# Fitting a helical minibinder to a bacterial monooxygenase

A phenylalanine, offering its ring from a β-strand, was the most distinctive residue of this site on the antibiotic biosynthesis monooxygenase from Acetobacteraceae. With neighbors from nearby helices, it formed a hydrophobic patch bordered by polar and charged side chains.

Target sequence: MAGELTVIAELSIPPENREKFLEMCAYDSKHSNADEPDCHSFDVMTSNEDPNLIVLVEIYRDQAAFDVHLKTPHFQKFAEAVKTLGAKENNVRFFTRTAP

Starting binder: NLQEEREELEEELAEYEQELEDAQNAYDGYEEKQRIVQKKMRENGANGEHDEEDDRLEAMIEQKLRQSSADIYLYMLMVANVEHDLAAL

The predicted pose of the binder on its target:
């Protein structure tokens, strides 16, 4: 069986929109944790070296759980924020958790 | 010039939207294949049977679903980026 799915998304944000974007990331995180039983964690991090670089680390039970996340209203609001606030995806990586 | 910039962004948007559609179609296709293989494996298990080709096929399908889902997510973000740039013109 495949292990948990980890999604690591790195985004850059225009400085003038940083605080609003972080609010939307936190909104997505809060509702993912509260409303998706198979979202195991959703962490929002900022870079200590570049304040406009944001990393999302998301852990889901499996691929199906992530696909459910993509259809949630809170993800749709996050995606709209990416558009309206000009967040730019630098990379997204997907991992299978093998430990713990 | 702005007209030329808009046309380039509109072309880029159409390309990413096509990639998103292609990724969604691939995902839907493999999701159906997964359902079929898993149903077969459940039926075989109920009869005390196991086909090792089904294990290999299921693993391949899972990999394709992960790949397609990653593409869906990526192209959704890329569409959003181009839409932002168009709105800024």
């Amino acid at each position: 069986m495949a292990g948990e799915l980890t999604v690591i998304a790195e985004l850059s944000i225009p400085p003038e929109n940083r605080e609003k974007f972080l609010e939307m990331c936190a909104y997505d995180s809060k509702h993912s944790n509260a409303d998706e039983p198979d979202c195991h964690s959703f962490d929002v991090m900022t870079s200590n070296e570049d304040p406009n670089l944001i990393v999302l680390v998301e852990i889901y039970r499996d691929q199906a759980a992530f696909d459910v996340h993509l259809k949630t209203p809170h993800f749709q609001k996050f995606a709209e924020a990416v558009k309206t606030l000009g967040a730019k995806e630098n990379n997204v990586r997907f991992f299978t958790r093998t430990a713990p | 010039n702005l007209q030329e910039e808009r046309e380039e962004l509109e072309e880029e948007l159409a390309e990413y939207e096509q990639e998103l559609e292609d990724a969604q179609n691939a995902y839907d296709g493999y999701e159906e294949k997964q359902r079929i293989v898993q149903k077969k494996m459940r039926e075989n298990g109920a009869n005390g049977e196991h086909d090792e080709e089904d294990d290999r096929l299921e693993a391949m399908i899972e990999q394709k679903l992960r790949q397609s889902s990653a593409d869906i997510y990526l192209y959704m973000l890329m569409v959003a980026n181009v839409e932002h740039d168009l709105a800024a013109l």

That residue, target Phe94, met the binder's second helix, which supplied most of the starting interface. All structures and outcomes here came from prediction, and none was measured. Each candidate carried mutations in the binder and was compared with the parent sequence, meaning the best design up to that point.

## 1. Tyr73Ala

Binder Tyr73, on the second helix, lay against target Phe66, Leu70, Phe75, Val92 and Phe94. Cutting it back to alanine was strongly disfavored by the calculation. The binder could no longer be placed reliably, probably because a methyl group could not fill the hydrophobic space the ring had occupied.

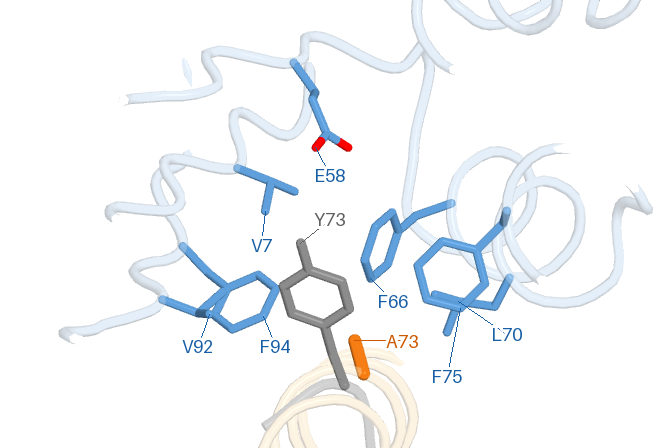
Tyr73Ala, with the old side chain in gray, the new one in orange, and target residues including Phe66, Phe75 and Phe94 in blue. Dashes in these pictures mark polar contacts in a single prediction; the discussion ignores those that don't recur across predictions.

## 2. Ile72Pro

Proline replaced binder Ile72, which only grazed target Leu70. The calculation strongly disfavored this candidate and found no dependable binding position. Proline lacks the backbone NH needed for helical hydrogen bonding, so it may have distorted the helix right beside binder Tyr73.

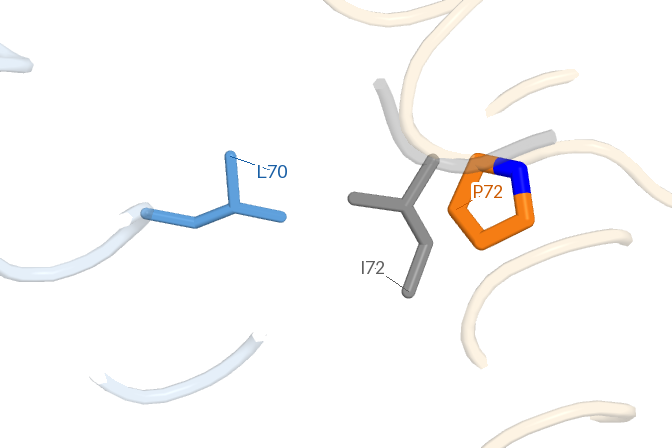
Ile72Pro, laid onto the earlier design's pose beside target Leu70.

## 3. Arg66Trp

Binder Arg66 rested against target Gln63. Tryptophan in its place was heavily disfavored, and no convincing complex emerged. A rigid ring system may have fitted poorly where a flexible, charged chain had been, although that modest contact hardly explained so large an effect.

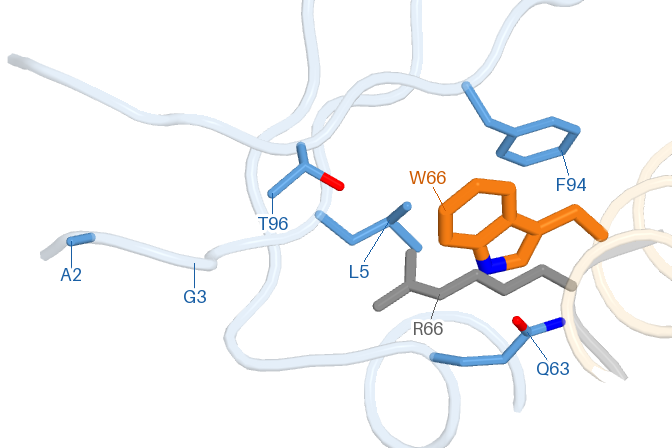
Arg66Trp among target Gly3, Leu5, Gln63, Phe94 and Thr96.

## 4. Met78Lys

Binder Met78 had no lasting contact with the target. The change to lysine was favored by the calculation, and this candidate became the parent sequence.

Lys78 formed a salt bridge with target Glu89, against which binder Leu74 now also packed, while the bridge from binder Asp85 to target Lys88 dropped out. The likely gain came from giving an acidic target residue a positive partner.

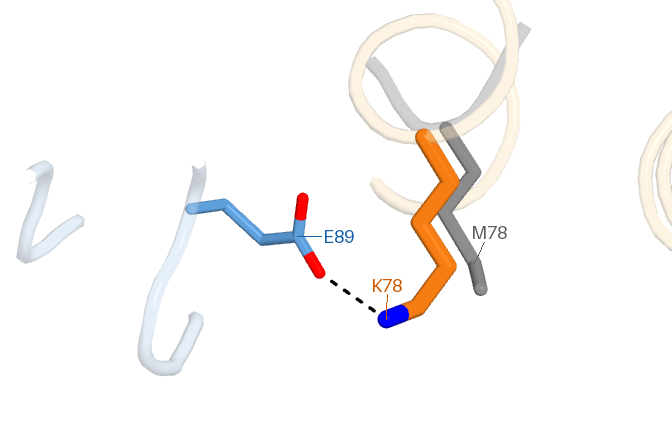
Met78Lys beside target Glu89.

## 5. Tyr27His

On the binder's first helix, Tyr27 leaned on target Asp67 and hydrogen-bonded to it. The calculation favored histidine, which was carried forward with Lys78.

His27 kept the hydrogen bond, and its smaller ring perhaps suited this polar edge better. Other changes were mixed: binder Asn81 gained a hydrogen bond to the backbone of target Glu89, binder His84 lost its bond to target Gly86, and binder Glu31 approached the like charge of target Asp67.

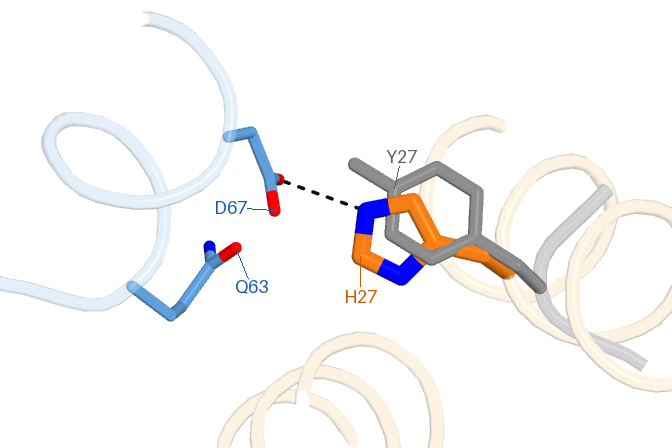
Tyr27His near target Gln63 and Asp67.

## 6. Met76Thr

Binder Met76, which touched target Phe75, became threonine. The calculation was indifferent, so the parent sequence stood. Thr76 still reached the ring, suggesting that a long side chain was unnecessary. New contacts from binder His27 to target Gln63 and binder Ile72 to target Leu70 brought no evident benefit.

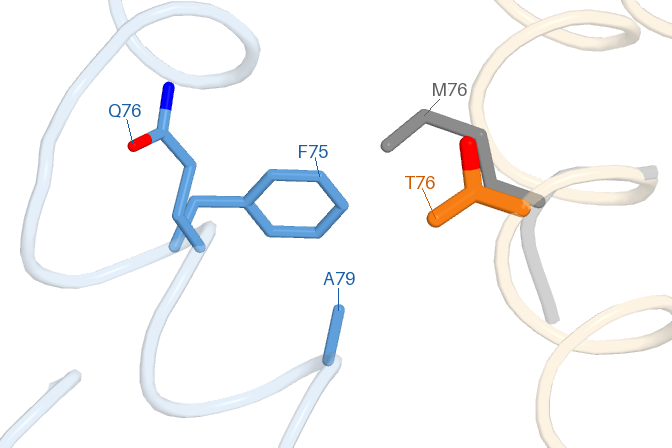
Met76Thr with target Phe75, Gln76 and Ala79.

## 7. Met76Thr/Asn81Met

The same mutation beside target Phe75 was paired with methionine at binder Asn81, which had hydrogen-bonded to the backbone of target Ala87 and Glu89. The pair was favored by the calculation, and both mutations entered the parent sequence.

Met81 lay along target Lys88 and Glu89, Thr76 stayed on target Phe75, and binder Leu77 shifted from target Val82 to Phe78. Since threonine alone had been neutral, methionine probably supplied the gain, at least in this combination. Charged side chains have nonpolar stems that a flexible hydrophobic residue can cover.

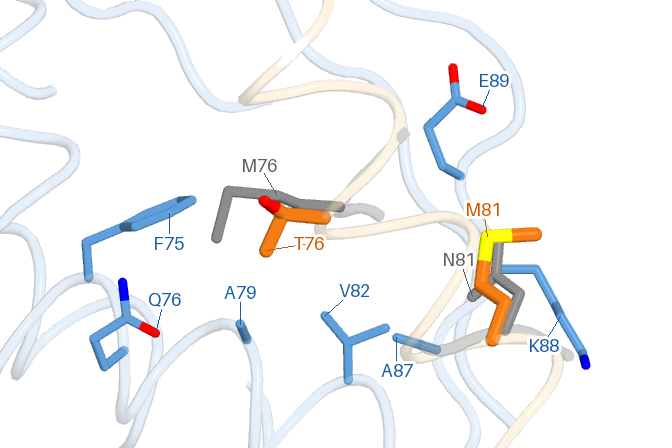
Met76Thr/Asn81Met with target Phe75, Ala87, Lys88 and Glu89.

## 8. Ala80Glu/Asp85Arg

Binder Ala80 sat against target Val82 and Lys83, and binder Asp85 was again paired with target Lys88. Glutamate and arginine at these respective positions were strongly disfavored.

The binder adopted a different pose, with Glu80 on target Val92 near the like-charged Glu89, and Arg85 on target Gln63. Crowding at position 80 or charge reversal at 85 could each have upset the original arrangement.

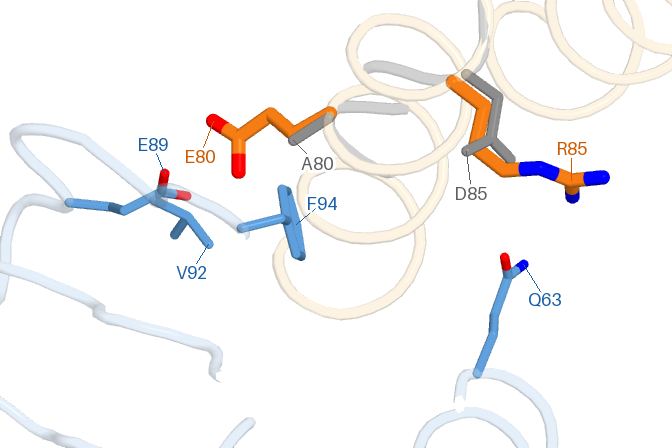
Ala80Glu/Asp85Arg, with the old binder laid onto the new pose near target Gln63, Glu89, Val92 and Phe94.

## 9. Glu19Lys

Lysine reversed the charge of binder Glu19, a first-helix residue with no persistent target contact. The candidate was neither favored nor disfavored and was not kept. Lys19 also found no partner, presumably lying too far from the interface to matter.

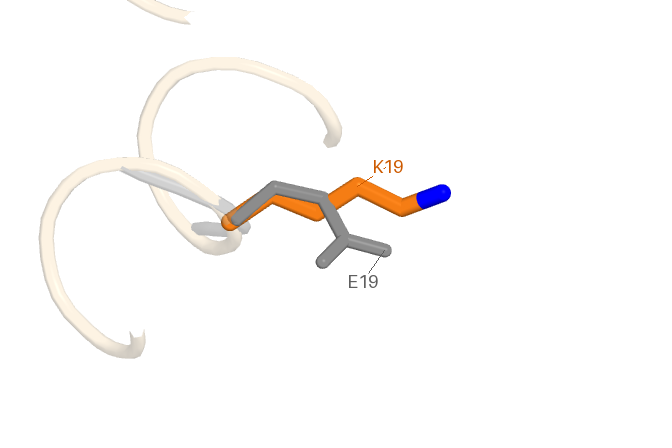
Glu19Lys, with no target residue close enough to be drawn.

## 10. His27Tyr/Glu83Leu

Binder His27, hydrogen-bonded to target Gln63 and Asp67, reverted to tyrosine, while binder Glu83, against target Lys83, became leucine. The calculation disfavored the combination.

Tyr27 bonded to target Asp67 but not Gln63, and Leu83 still touched target Lys83 without offering an opposite charge. The result agreed with the earlier preference for histidine, though the leucine's share remained unknown.

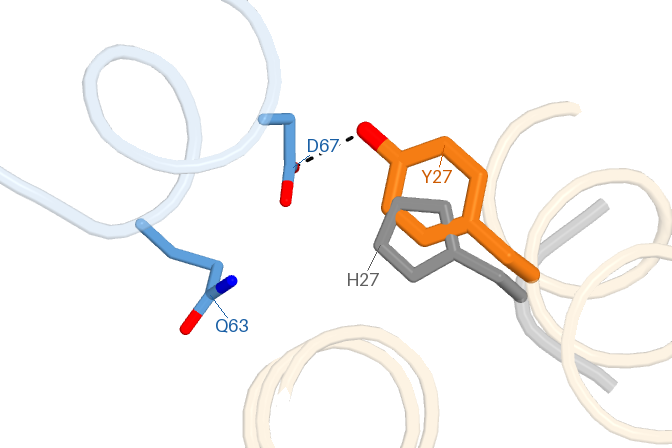
His27Tyr beside target Gln63 and Asp67.

## 11. His84Asp

Near the binder's C-terminus, His84 packed against target Lys83 and Gly86 and hydrogen-bonded to their backbone. Aspartate here was strongly disfavored, leaving no trustworthy pose. Backbone carbonyls at the end of a target helix probably made poor neighbors for a short, negative side chain that also lacked a ring's packing surface.

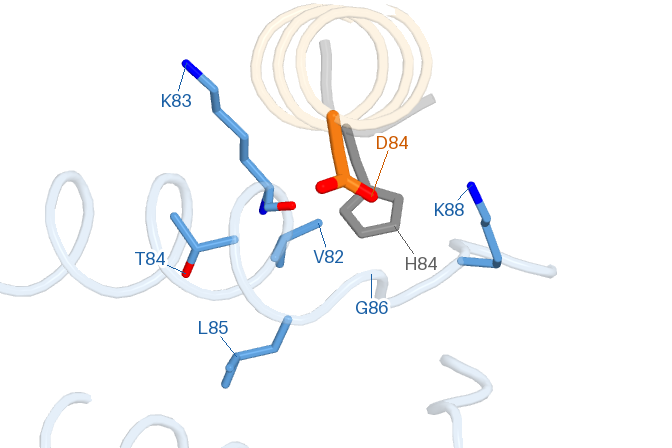
His84Asp near target Lys83, Gly86 and Lys88.

## 12. Ser69Thr/Leu74Phe

Binder Ser69 hydrogen-bonded to target Gln63 and Asp67 and touched Phe66, whereas binder Leu74 only brushed target Glu89. Enlarging them to threonine and phenylalanine was disfavored by the calculation.

Thr69 kept the hydrogen bonds and Phe74 packed against target Glu89, but binder Arg66 lost the contacts it had by then made with target Gly3, Leu5 and Thr96. Added bulk at either position may have nudged the helix.

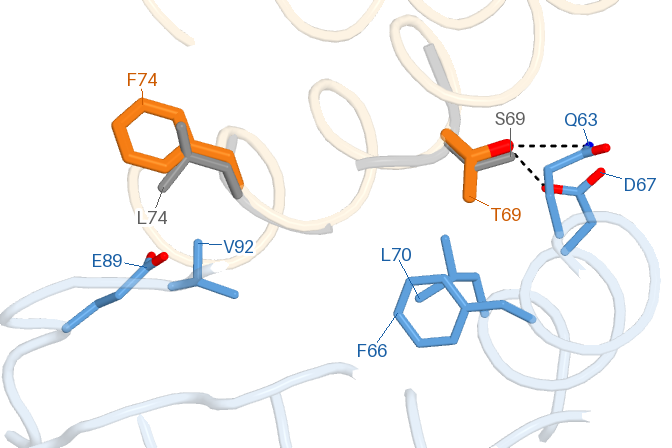
Ser69Thr/Leu74Phe with target Gln63, Phe66, Asp67 and Glu89.

## 13. Glu62Trp/Ala70Ser

Tryptophan replaced binder Glu62, which scarcely reached target Gln63, and serine replaced binder Ala70, which sat on target Phe94. This candidate was disfavored.

Trp62 contacted target Met1 and Gln63, and Ser70 stayed on Phe94, but binder Leu65 and Arg66 lost their packing on target Gln63 and Leu5, respectively. The tryptophan may have displaced its neighbors, or the hydroxyl may have suited the hydrophobic patch poorly.

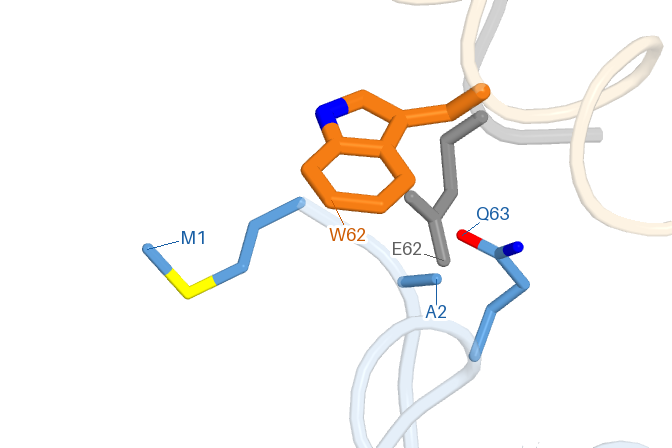
Glu62Trp near target Met1, Ala2 and Gln63.

## 14. His84Tyr

Binder His84, with its packing and backbone hydrogen bonds at target Lys83 and Gly86, next became tyrosine. The calculation showed no preference, and histidine stayed. Tyr84 lost those bonds but lay along target Lys83, Thr84, Leu85 and Gly86. Broader packing apparently compensated, so lost hydrogen bonds alone were unlikely to explain the aspartate result.

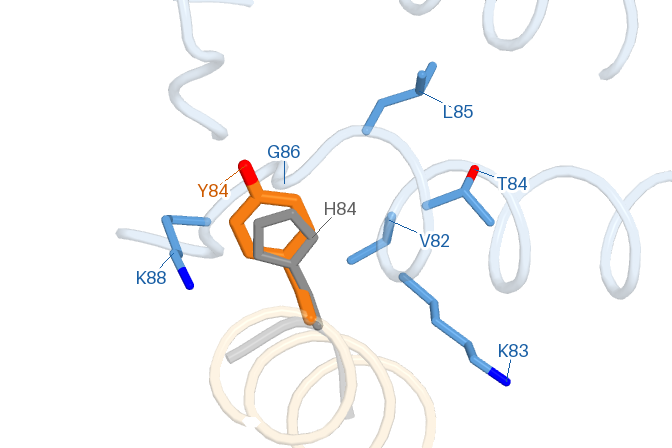
His84Tyr alongside target Lys83, Thr84, Leu85 and Gly86.

## 15. Thr76Val

Binder Thr76, against target Phe75, was exchanged for the similarly shaped valine. The two came out about level, and threonine was retained. Val76 made the same contact, which suggested that the hydroxyl contributed little.

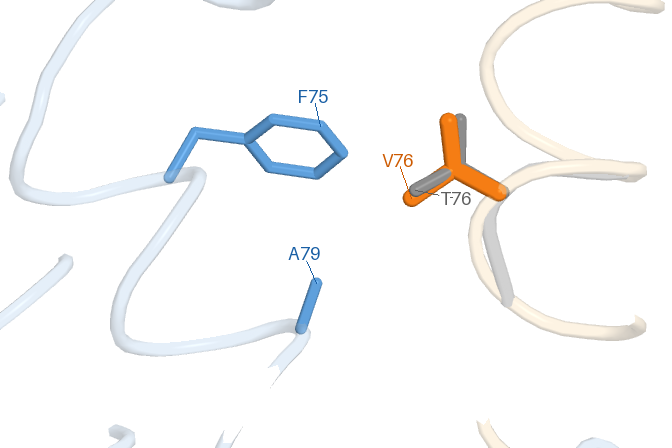
Thr76Val with target Phe75 and Ala79.

## 16. Leu65Ala/Arg66Tyr

Binder Leu65 and Arg66 both touched target Gln63. The arginine also packed against target Gly3 and Leu5 and hydrogen-bonded to Thr96 and the Gly3 backbone. Substituting alanine and tyrosine was disfavored by the calculation.

Ala65 hardly reached target Gln63, and Tyr66 met target Met1, Leu5 and Phe94 without arginine's hydrogen bonds. Binder Tyr73 lost target Phe94, and binder Lys78 lost its salt bridge. As with tryptophan, a ring seemed a poor substitute for arginine, although shortening Leu65 may also have mattered.

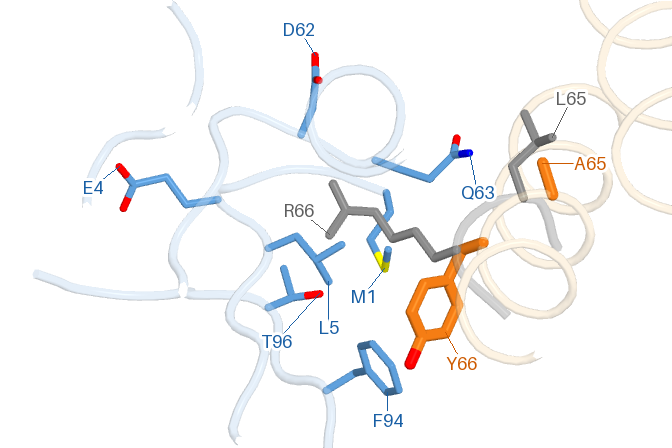
Leu65Ala/Arg66Tyr among target Met1, Leu5, Gln63, Phe94 and Thr96.

## 17. Tyr73Trp

Binder Tyr73, nestled among target Val7, Phe66, Leu70, Phe75, Val92 and Phe94, became tryptophan. The calculation rated the two about equally, leaving the parent sequence unchanged.

Trp73 kept most of these neighbors, trading target Val7 for Ala9 and Glu89, while binder Lys78 lost its bridge to Glu89. The patch apparently accepted either large ring, with extra packing perhaps offset by the lost charge pair.

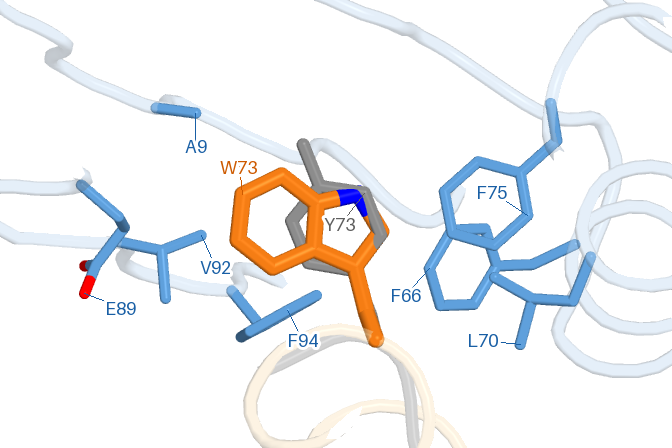
Tyr73Trp among target Ala9, Phe66, Phe75, Glu89 and Phe94.

## The resulting design and its lessons

The best design was candidate 7, carrying Tyr27His/Met76Thr/Met78Lys/Asn81Met. It was strongly favored by the calculation over the start, and its interface was predicted with confidence.

Final binder: NLQEEREELEEELAEYEQELEDAQNAHDGYEEKQRIVQKKMRENGANGEHDEEDDRLEAMIEQKLRQSSADIYLYTLKVAMVEHDLAAL

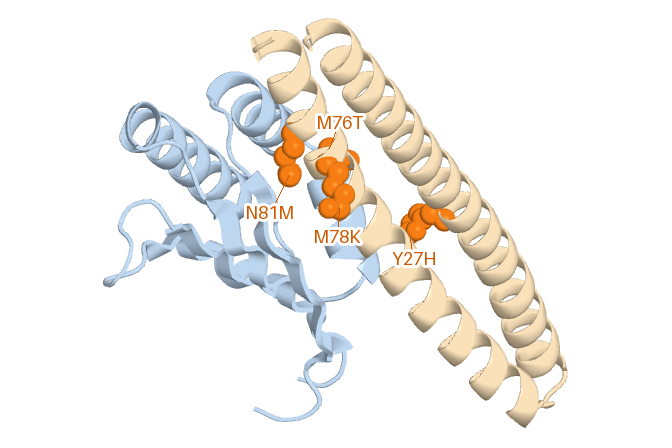
The whole final complex, with the target in pale blue, the binder in pale orange, and side chains that differ from the start as orange spheres.

The predictions favored an unbroken second helix presenting a large aromatic residue at binder position 73 to the patch around target Phe66, Phe75 and Phe94. On one flank they favored arginine at 66, with histidine at 27 and serine at 69 hydrogen-bonding to target Gln63 and Asp67. On the other they favored lysine at 78 opposite target Glu89, methionine at 81 along target Lys88 and Glu89, and histidine or tyrosine at 84. Binder position 76 accepted methionine, threonine or valine, and position 19 either charge.

The predictions argued against alanine at binder position 73, proline at 72, tryptophan at 66 and aspartate at 84. More tentatively, since these mutations came in pairs, they favored keeping binder Ser69, Ala70 and Ala80 small and Asp85 acidic opposite target Lys88.